# Mutations in a minibinder against an HNH endonuclease

The starting design was a helical minibinder of 92 residues, modelled against an HNH endonuclease.

Target sequence: MDKPHNGGKWTPARFHSFIKSALRRASMRWPPKHEVKKAARVERGKYLCNGCGEIVPASIKKDGKRKSNVHVDHVVPVIDPAKGFVSWDDTIERMFCEAGDLQVLCTACHAEVTAEERLIAKERKQLEKNNNDRSL

Starting binder sequence: MDLEREAFEVQLRIAREAAGRGLSEREILRALVAYAREALEALKAYAREHGMSPVEARRIRKSYAMQVFFLLRNLASPLSEEALWRRFRRSR

The two are predicted to dock like this:
């Protein structure tokens, strides 16, 4: 396994993931995300979910702890699940998109969108594996 | 077919009828949300039947939600349906 990063300790994939995580943390402070969430507020503690159309509480109790029930999500996935990673420029443009391509989802709807994207990515990876195996 | 425009027309009619009956803003909000939920379920079936991409479906879904807030802010407006639709499109 080629390990060109961190003094020979990290693969390219690990380095890539390290950088992507830093970008995701920065995107949590992206001002359009705050504006989209604010615009979805019906009243104190209640938001309109863009996924199911329900007025949902801002938090829910899960396993004895209160957790957020309002998630700002990308309408266009940061990594296109059908293509995978294309470039850092593409990823940054998608990640720091304008408010029009951001949506407010309850936890249940956010999970559904995530699951949909994971299935598409899984199918892509299987096709890539099949194509690589044919190059014998 | 313009699913966004169709939903807007129905929601505007709901909002105006409810306001004309003297319903509160909260009651009008509930009526608009109820329609948006039904439109969202219909969109799911439509997207499956017509092979609509997930991104396109999510954009229309978001538009349905934005229409609720837009129409609540414009309950007293005397503007025509066409004029309100143009204003909504510019704001989204």
């Amino acid at each position: 396994m080629d390990k060109p990063h961190n003094g020979g300790k990290w693969t390219p994939a690990r380095f890539h993931s390290f950088i992507k995580s830093a970008l995701r943390r920065a995107s949590m402070r992206w001002p359009p995300k705050h504006e989209v969430k604010k615009a979805a507020r019906v009243e104190r503690g209640k938001y309109l979910c863009n996924g199911c159309g329900e007025i949902v509480p801002a938090s829910i109790k899960k396993d004895g702890k209160r957790k957020s029930n309002v998630h700002v999500d990308h309408v266009v996935p940061v990594i296109d699940p059908a293509k995978g990673f294309v470039s850092w420029d593409d990823t940054i443009e998608r990640m720091f998109c304008e408010a029009g391509d951001l949506q407010v989802l309850c936890t249940a709807c956010h999970a559904e969108v995530t699951a949909e994207e994971r299935l598409i990515a899984k199918e892509r990876k299987q096709l890539e594996k099949n194509n690589n195996d044919r190059s014998l | 077919m313009d699913l966004e425009r169709e939903a807007f027309e129905v929601q505007l009619r709901i909002a105006r009828e409810a306001a004309g009956r003297g319903l509160s803003e909260r009651e009008i909000l509930r009526a608009l949300v109820a329609y948006a939920r039904e439109a969202l379920e219909a969109l799911k079936a439509y997207a499956r039947e017509h092979g609509m991409s997930p991104v396109e479906a999510r954009r229309i879904r978001k538009s349905y939600a934005m229409q609720v807030f837009f129409l609540l802010r414009n309950l007293a407006s005397p503007l025509s349906e066409e004029a309100l639709w143009r204003r909504f499109r510019r704001s989204r």

The binder sat on the target through its second and third helices. From helix 2, Leu29, Val33, Arg37 and Leu40 covered the target's Cys52 to Ile55. Helix 3 began with a largely polar stretch: Arg58 and Lys62 hydrogen-bonded to the target's backbone, while Arg58 and Arg59 paired with its acidic side chains. Further along, Ala65, Val68 and Phe69 gathered around the target's Leu48.

All structures and outcomes here are unverified predictions, computed rather than measured. Each variant was made from the best design so far, called the incumbent, and compared with it.

## P54K and V55L

With the starting design as the baseline, P54K and V55L sharply lowered predicted affinity. At the start of helix 3, Pro54 had rested against the target's Glu116 and Val55 against its Val76. The variant could not be placed reliably. The longer side chains may have crowded this end, but their effects could not be separated.

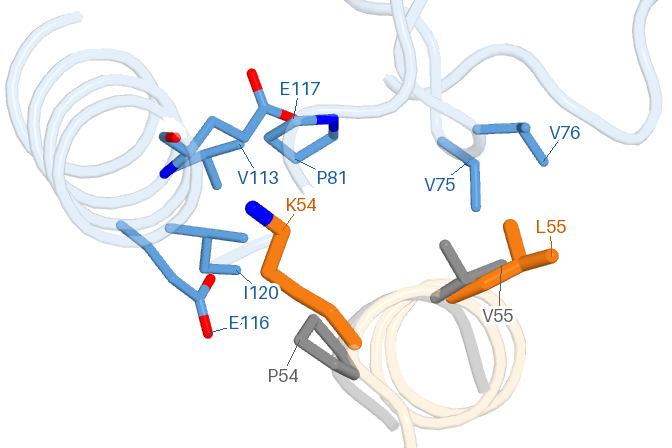
P54K and V55L laid onto the earlier pose near the target's Val76 and Glu116, with old side chains gray, new ones orange and target residues blue. These views use one predicted model apiece and draw its polar contacts as dashes; some don't hold up in repeat predictions, and the text doesn't count them.

## R59I

With R59I, affinity was expected to fall steeply. Arg59, on helix 3, had formed a salt bridge with the target's Asp101, and without it no dependable pose emerged. Isoleucine is short and uncharged, so losing that pairing was the likely cause.

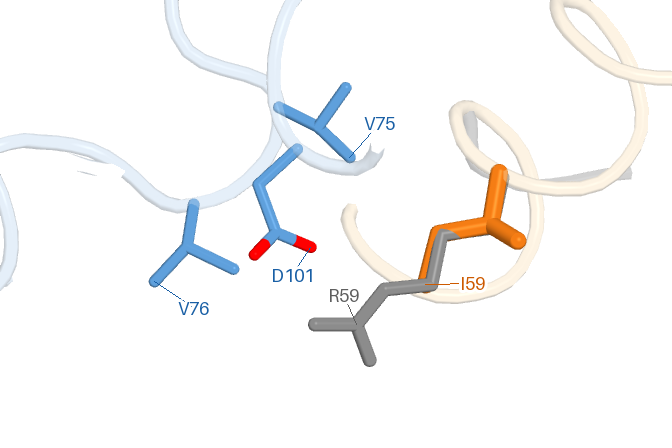
R59I beside the target's Val75, Val76 and Asp101.

## L40R and A83E

In silico, the L40R and A83E variant's affinity improved over the starting design. On helix 2, Leu40 had simply leaned on the target's Cys52. Arg40 kept that contact and added a hydrogen bond to the cysteine's backbone, a plausible source of the gain. Position 83, on helix 4, had no lasting contact with the target before or after, although an indirect contribution remained possible. Both mutations were carried forward.

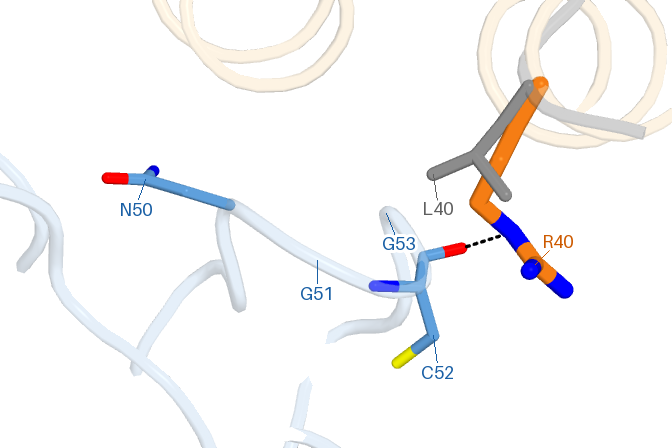
L40R beside the target's Asn50 to Gly53.

## P54R and R58T

Against the incumbent, P54R and R58T greatly reduced predicted affinity. Pro54 had touched the target's Glu116. Arg58 had bridged Glu116 and Glu117 while hydrogen-bonding to the backbone of Val75, a span that threonine cannot cover. No convincing pose remained, suggesting that an arginine one turn away was no substitute, though removing the proline may also have hurt.

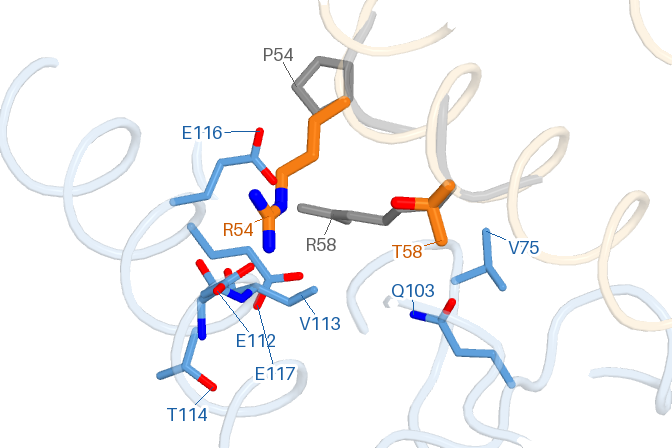
P54R and R58T laid onto the earlier pose near the target's Val75, Glu116 and Glu117.

## V33I

In the event of V33I, the model expected a large drop in affinity. Val33, on helix 2, had nestled against the target's Ile55, and the variant found no settled position. Isoleucine adds just one carbon, so the fit may have been tight, but the contacts did not explain so large an effect.

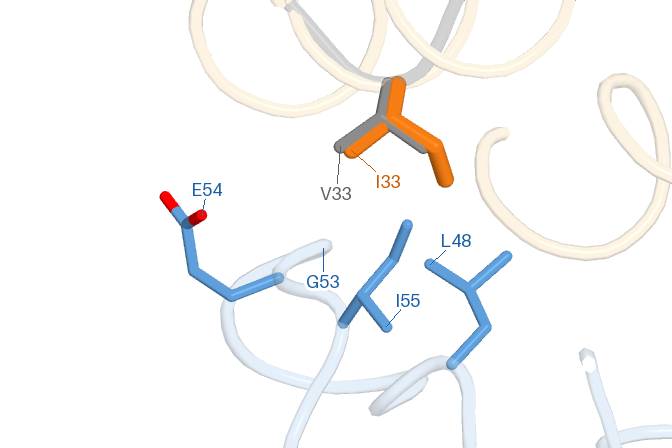
V33I laid onto the earlier pose near the target's Leu48, Glu54 and Ile55.

## A36V

The A36V variant's computed affinity rose above the incumbent's. Ala36, on helix 2, had made no persistent contact, and Val36 only grazed the target's Cys52, but the surrounding interface shifted. The binder's Val33 moved from Ile55 to Glu54, its Arg40 gave up packing against Cys52 and gained a salt bridge with Glu112, and its Pro54 reached Ile120. A salt bridge from the binder's Arg26 to Glu43 was lost. The extra bulk may have helped by reseating the binder, and Val36 was kept.

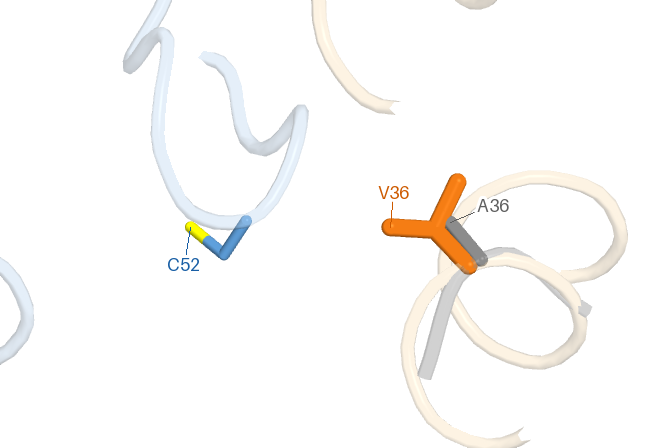
A36V beside the target's Cys52, with the old binder laid onto the new pose.

## R58K and K62E

Relative to the incumbent, R58K and K62E cut predicted affinity severely. Arg58 had engaged the target's Val75, Gln103, Val113 and Glu117, while Lys62 had hydrogen-bonded to the backbone of Gly100 and Leu102. The variant had no trustworthy pose. Lysine keeps arginine's charge but lacks its broad hydrogen-bonding head, and glutamate reverses the charge at 62, so either mutation could have been responsible.

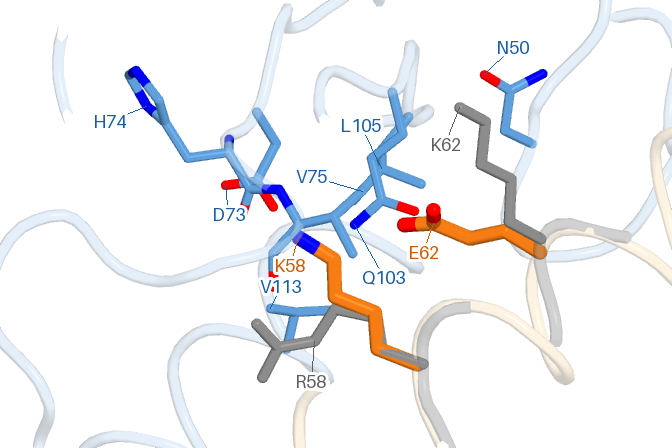
R58K and K62E laid onto the earlier pose near the target's Asn50, Val75 and Gln103.

## R40F and R58H

With R40F and R58H, affinity was predicted to decrease greatly. Arg40 had been bonded to the target's Gly51 backbone and paired with Glu112, and Arg58 had held Val75 and Glu117. Phenylalanine offers no such polar bonds, and histidine is shorter and mostly neutral. Weakening both helices at once might explain why the model could not position this variant.

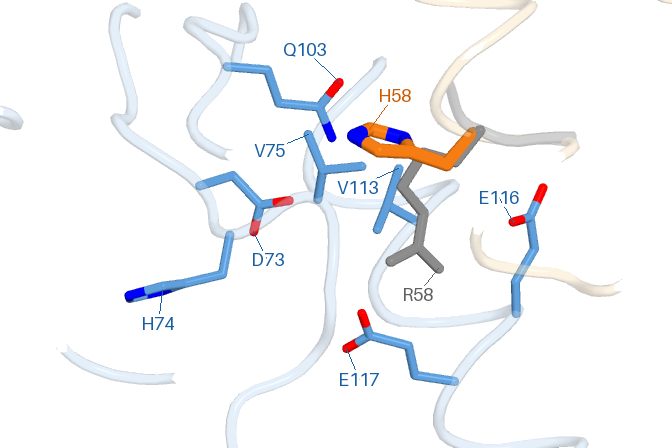
R58H laid onto the earlier pose near the target's Val75, Glu116 and Glu117.

## R61Y and A65K

In silico, the R61Y and A65K variant's affinity fell far below the incumbent's. On helix 3, Arg61 had paired with the target's Glu116, and Ala65 had lain close against Asn50 and Gly51. No clear binding mode survived. Tyrosine removed a charge, and lysine probably needed more room than that loop allowed, but neither was tested alone.

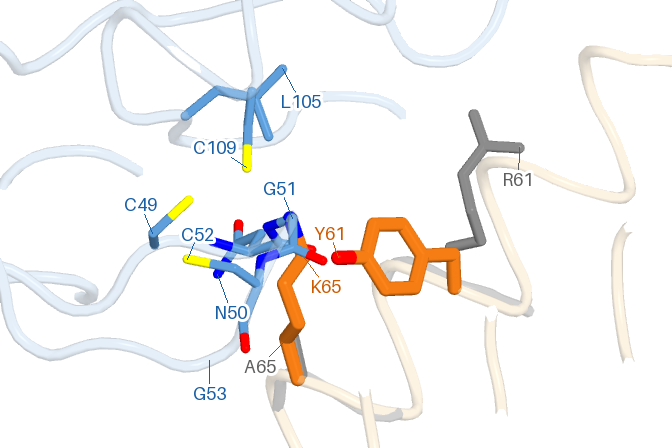
R61Y and A65K laid onto the earlier pose near the target's Cys49 to Gly53.

## K62E

Taking the incumbent as the baseline, K62E alone lowered predicted affinity drastically. Lys62 had run alongside the target's Asn50 and Gln103 and donated hydrogen bonds to the backbone of Gly100 and Leu102. Glutamate cannot donate these bonds and would likely repel the carbonyl oxygens. The pose became unreliable, so this mutation could by itself account for the earlier result with R58K.

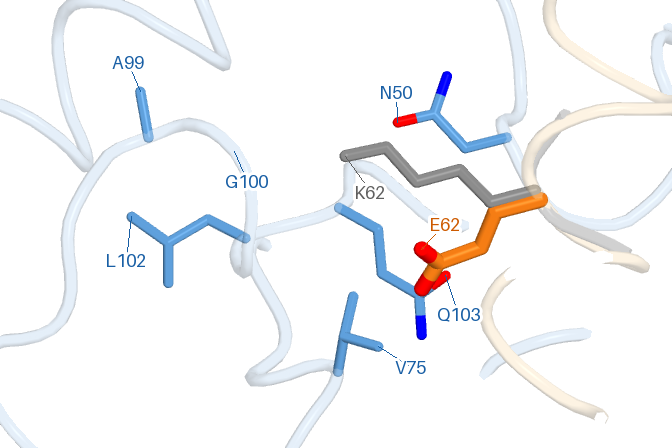
K62E laid onto the earlier pose near the target's Asn50, Gly100, Leu102 and Gln103.

## R40N and A65S

In the event of R40N and A65S, affinity was expected to stay roughly put. Asn40 replaced arginine's links to the target's Gly51 and Glu112 with a hydrogen bond to the Cys52 backbone. Ser65 touched Leu48 and Asn50, where alanine had touched Asn50 and Gly51. Nearby, the binder's Val33 returned to Ile55 and its Pro54 to Glu116. A shorter donor at 40 and a small polar residue at 65 thus seemed tolerable together, but the incumbent stayed.

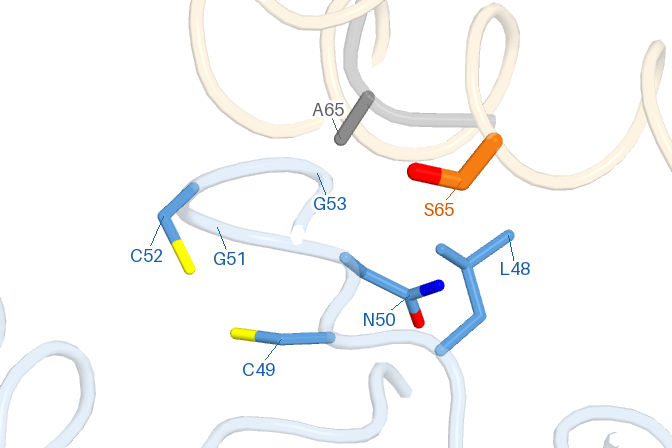
A65S beside the target's Leu48 to Gly53.

## V36L and M66I

The V36L and M66I variant's modelled affinity improved over the incumbent. Where Val36 had only brushed the target's Cys52, Leu36 settled against Gly53, whose lack of a side chain leaves room to approach the backbone. On helix 3, Met66 had skimmed Leu48 and Asn50, whereas Ile66 made no regular contact.

Helix 2 also regained the Arg26 salt bridge with the target's Glu43 and the Val33 contact with Ile55, and its Arg37 lay against Glu54. On helix 3, Pro54 left Ile120 and Arg58 lost some packing. Better seating of helix 2 was a reasonable explanation, though the mutations were not separated. Both were carried forward.

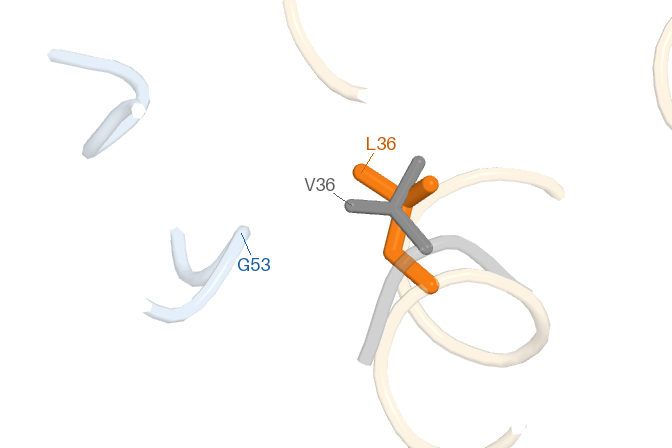
V36L beside the target's Gly53, with the old binder laid onto the new pose.

## L36A

Compared with the incumbent, L36A markedly weakened predicted affinity, by a large margin. Alanine no longer reached the target's Gly53. Packing also disappeared between the binder's Val33, Arg37 and Lys62 and the target's Ile55, Glu54 and Leu102, respectively. This single mutation suggested that bulk at 36 supported contacts well beyond its own.

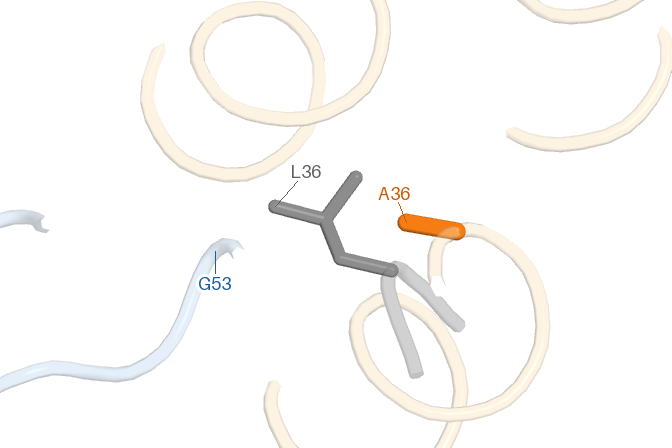
L36A beside the target's Gly53.

## R58M and F69W

With R58M and F69W, affinity was expected to plunge. Methionine could preserve neither Arg58's salt bridges to the target's Glu116 and Glu117 nor its hydrogen bond to Val75. Phe69, further along helix 3, had fitted among Ala40, Arg41, Val42 and Leu48, where tryptophan may have been too large. With no credible pose, the two effects could not be told apart.

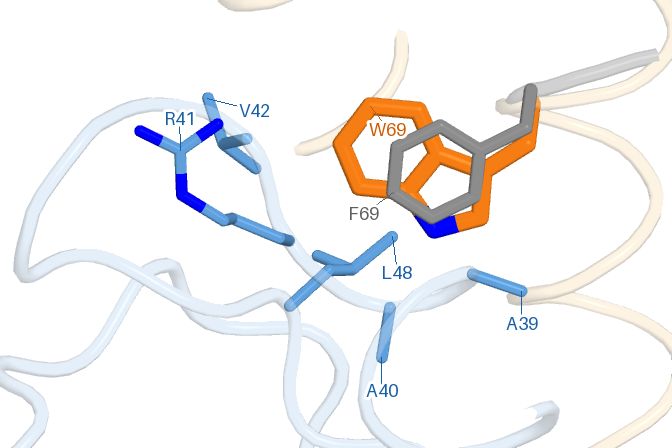
F69W laid onto the earlier pose near the target's Ala39 to Val42 and Leu48.

## L29D and F69Y

In silico, the L29D and F69Y variant's affinity declined relative to the incumbent. Leu29, on helix 2, had covered the target's Val42 and Ile55, whereas Asp29 made only glancing contact with Gly53 and Ile55. Tyr69 held Val42 and Leu48 but let go of Ala40 and Arg41. The binder's Arg61 gained a salt bridge with Glu116, while its Arg26, Val33 and Leu36 each lost a partner. Both mutations added polarity against a hydrophobic patch, which probably loosened the fit.

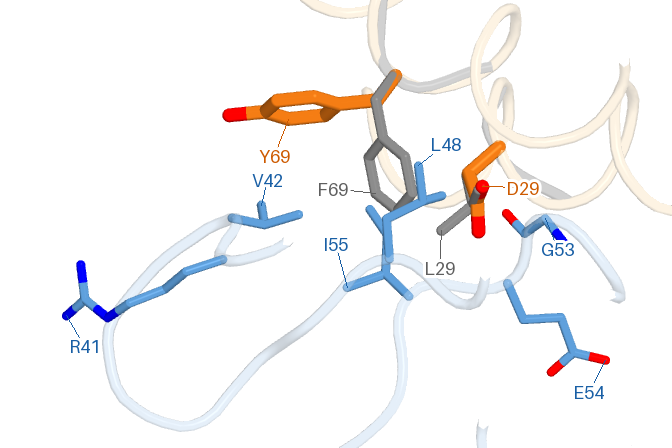
L29D and F69Y near the target's Val42, Leu48 and Ile55, with the old binder laid onto the new pose.

## L29I and V68T

Measured only by prediction against the incumbent, L29I and V68T lowered affinity heavily. Leu29 had met the target's Val42 and Ile55, and Val68, on helix 3, had met Leu48. The variant's placement was uncertain. Isoleucine changes the branching and threonine brings a hydroxyl to a greasy surface, but the contacts did not explain why such modest changes cost so much.

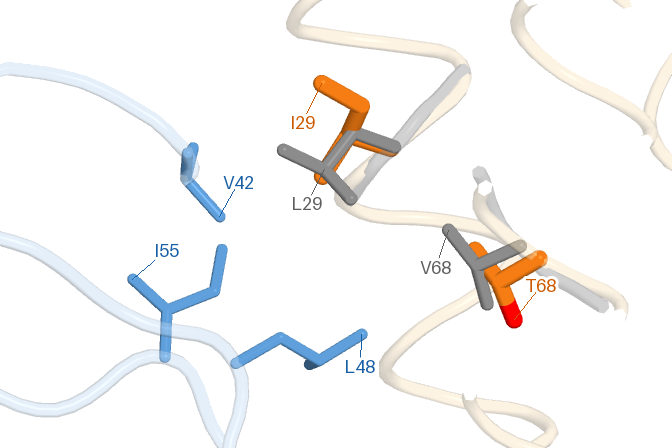
L29I and V68T laid onto the earlier pose near the target's Val42, Leu48 and Ile55.

## R40W

In the event of R40W, predicted affinity dropped steeply. Trp40 lay against the target's Cys52, as Arg40 had in the incumbent, and the binder's Arg61 gained a hydrogen bond to the Gly51 backbone. However, Leu36 left Gly53, Arg37 stopped packing against Glu54, and Arg58 lost its bond to Val75. The rigid ring may have nudged both helices out of place.

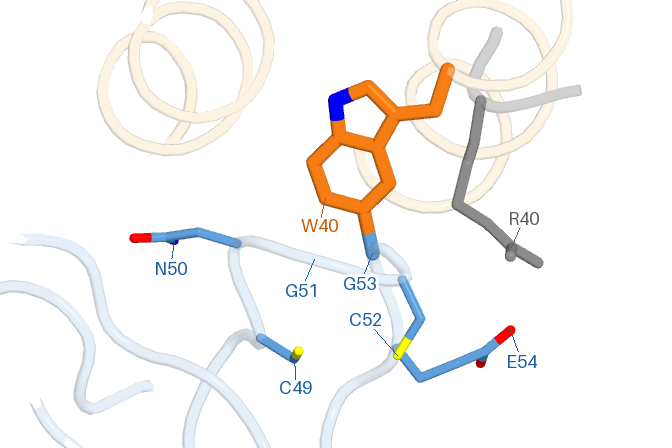
R40W beside the target's Cys49 to Glu54.

## K62S

The K62S variant's computed affinity fell far short of the incumbent's. Lys62 had stretched past the target's Asn50 and Leu102 to hydrogen-bond with the backbone of Ala99, Gly100 and Leu102. With serine, no well-defined pose was found. Since a short neutral residue fared as poorly as an acidic one, the site appeared to need lysine's reach and positive tip.

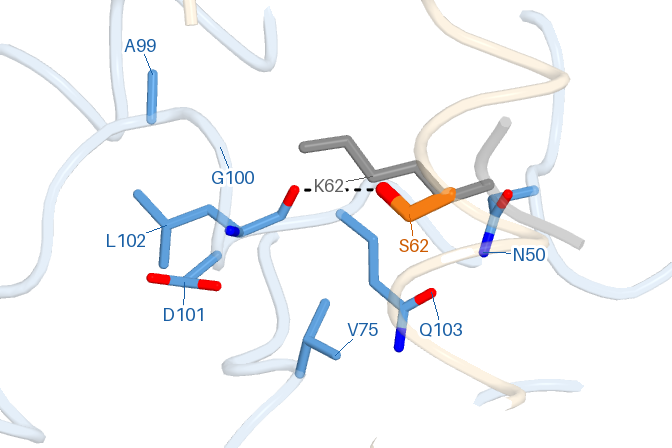
K62S laid onto the earlier pose near the target's Asn50 and Ala99 to Gln103.

## The overall best design

The best design was the V36L and M66I variant, which differed from the start by A36L, L40R, M66I and A83E. Its modelled interface was confident, and its predicted affinity was far above that of the starting design.

Final binder sequence: MDLEREAFEVQLRIAREAAGRGLSEREILRALVAYLREAREALKAYAREHGMSPVEARRIRKSYAIQVFFLLRNLASPLSEEELWRRFRRSR

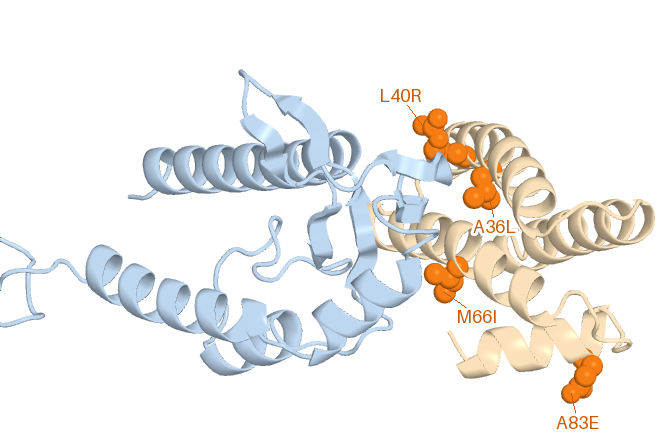
The final complex, with the target pale blue, the binder pale orange and side chains that differ from the start as orange spheres.

## What this target wants from a binder

The predictions favored long, positively charged side chains on helix 3. Single mutations supported Lys62, which bonded to the target's backbone around Ala99 to Leu102, and Arg59, which paired with Asp101. Arg58, spanning Val75, Glu116 and Glu117, also looked important, although it was only ever replaced alongside another mutation.

They also favored closely fitted hydrophobic residues. On helix 2, these were leucine at 36 against the target's Gly53, valine at 33 against Ile55, and leucine at 29 against Val42 and Ile55. On helix 3, Val68 and Phe69 covered the target's Leu48, with a small residue beside them at 65. The evidence for 29, 65, 68 and 69 came only from paired mutations. At 40, beside the target's Cys52, arginine or possibly asparagine was preferred.

The predictions argued against removing the positive charges at 59 and 62, shrinking 36 to alanine, enlarging 33, and placing a bulky aromatic ring at 40. More tentatively, they disfavored polar residues against the target's Val42, Leu48 and Ile55.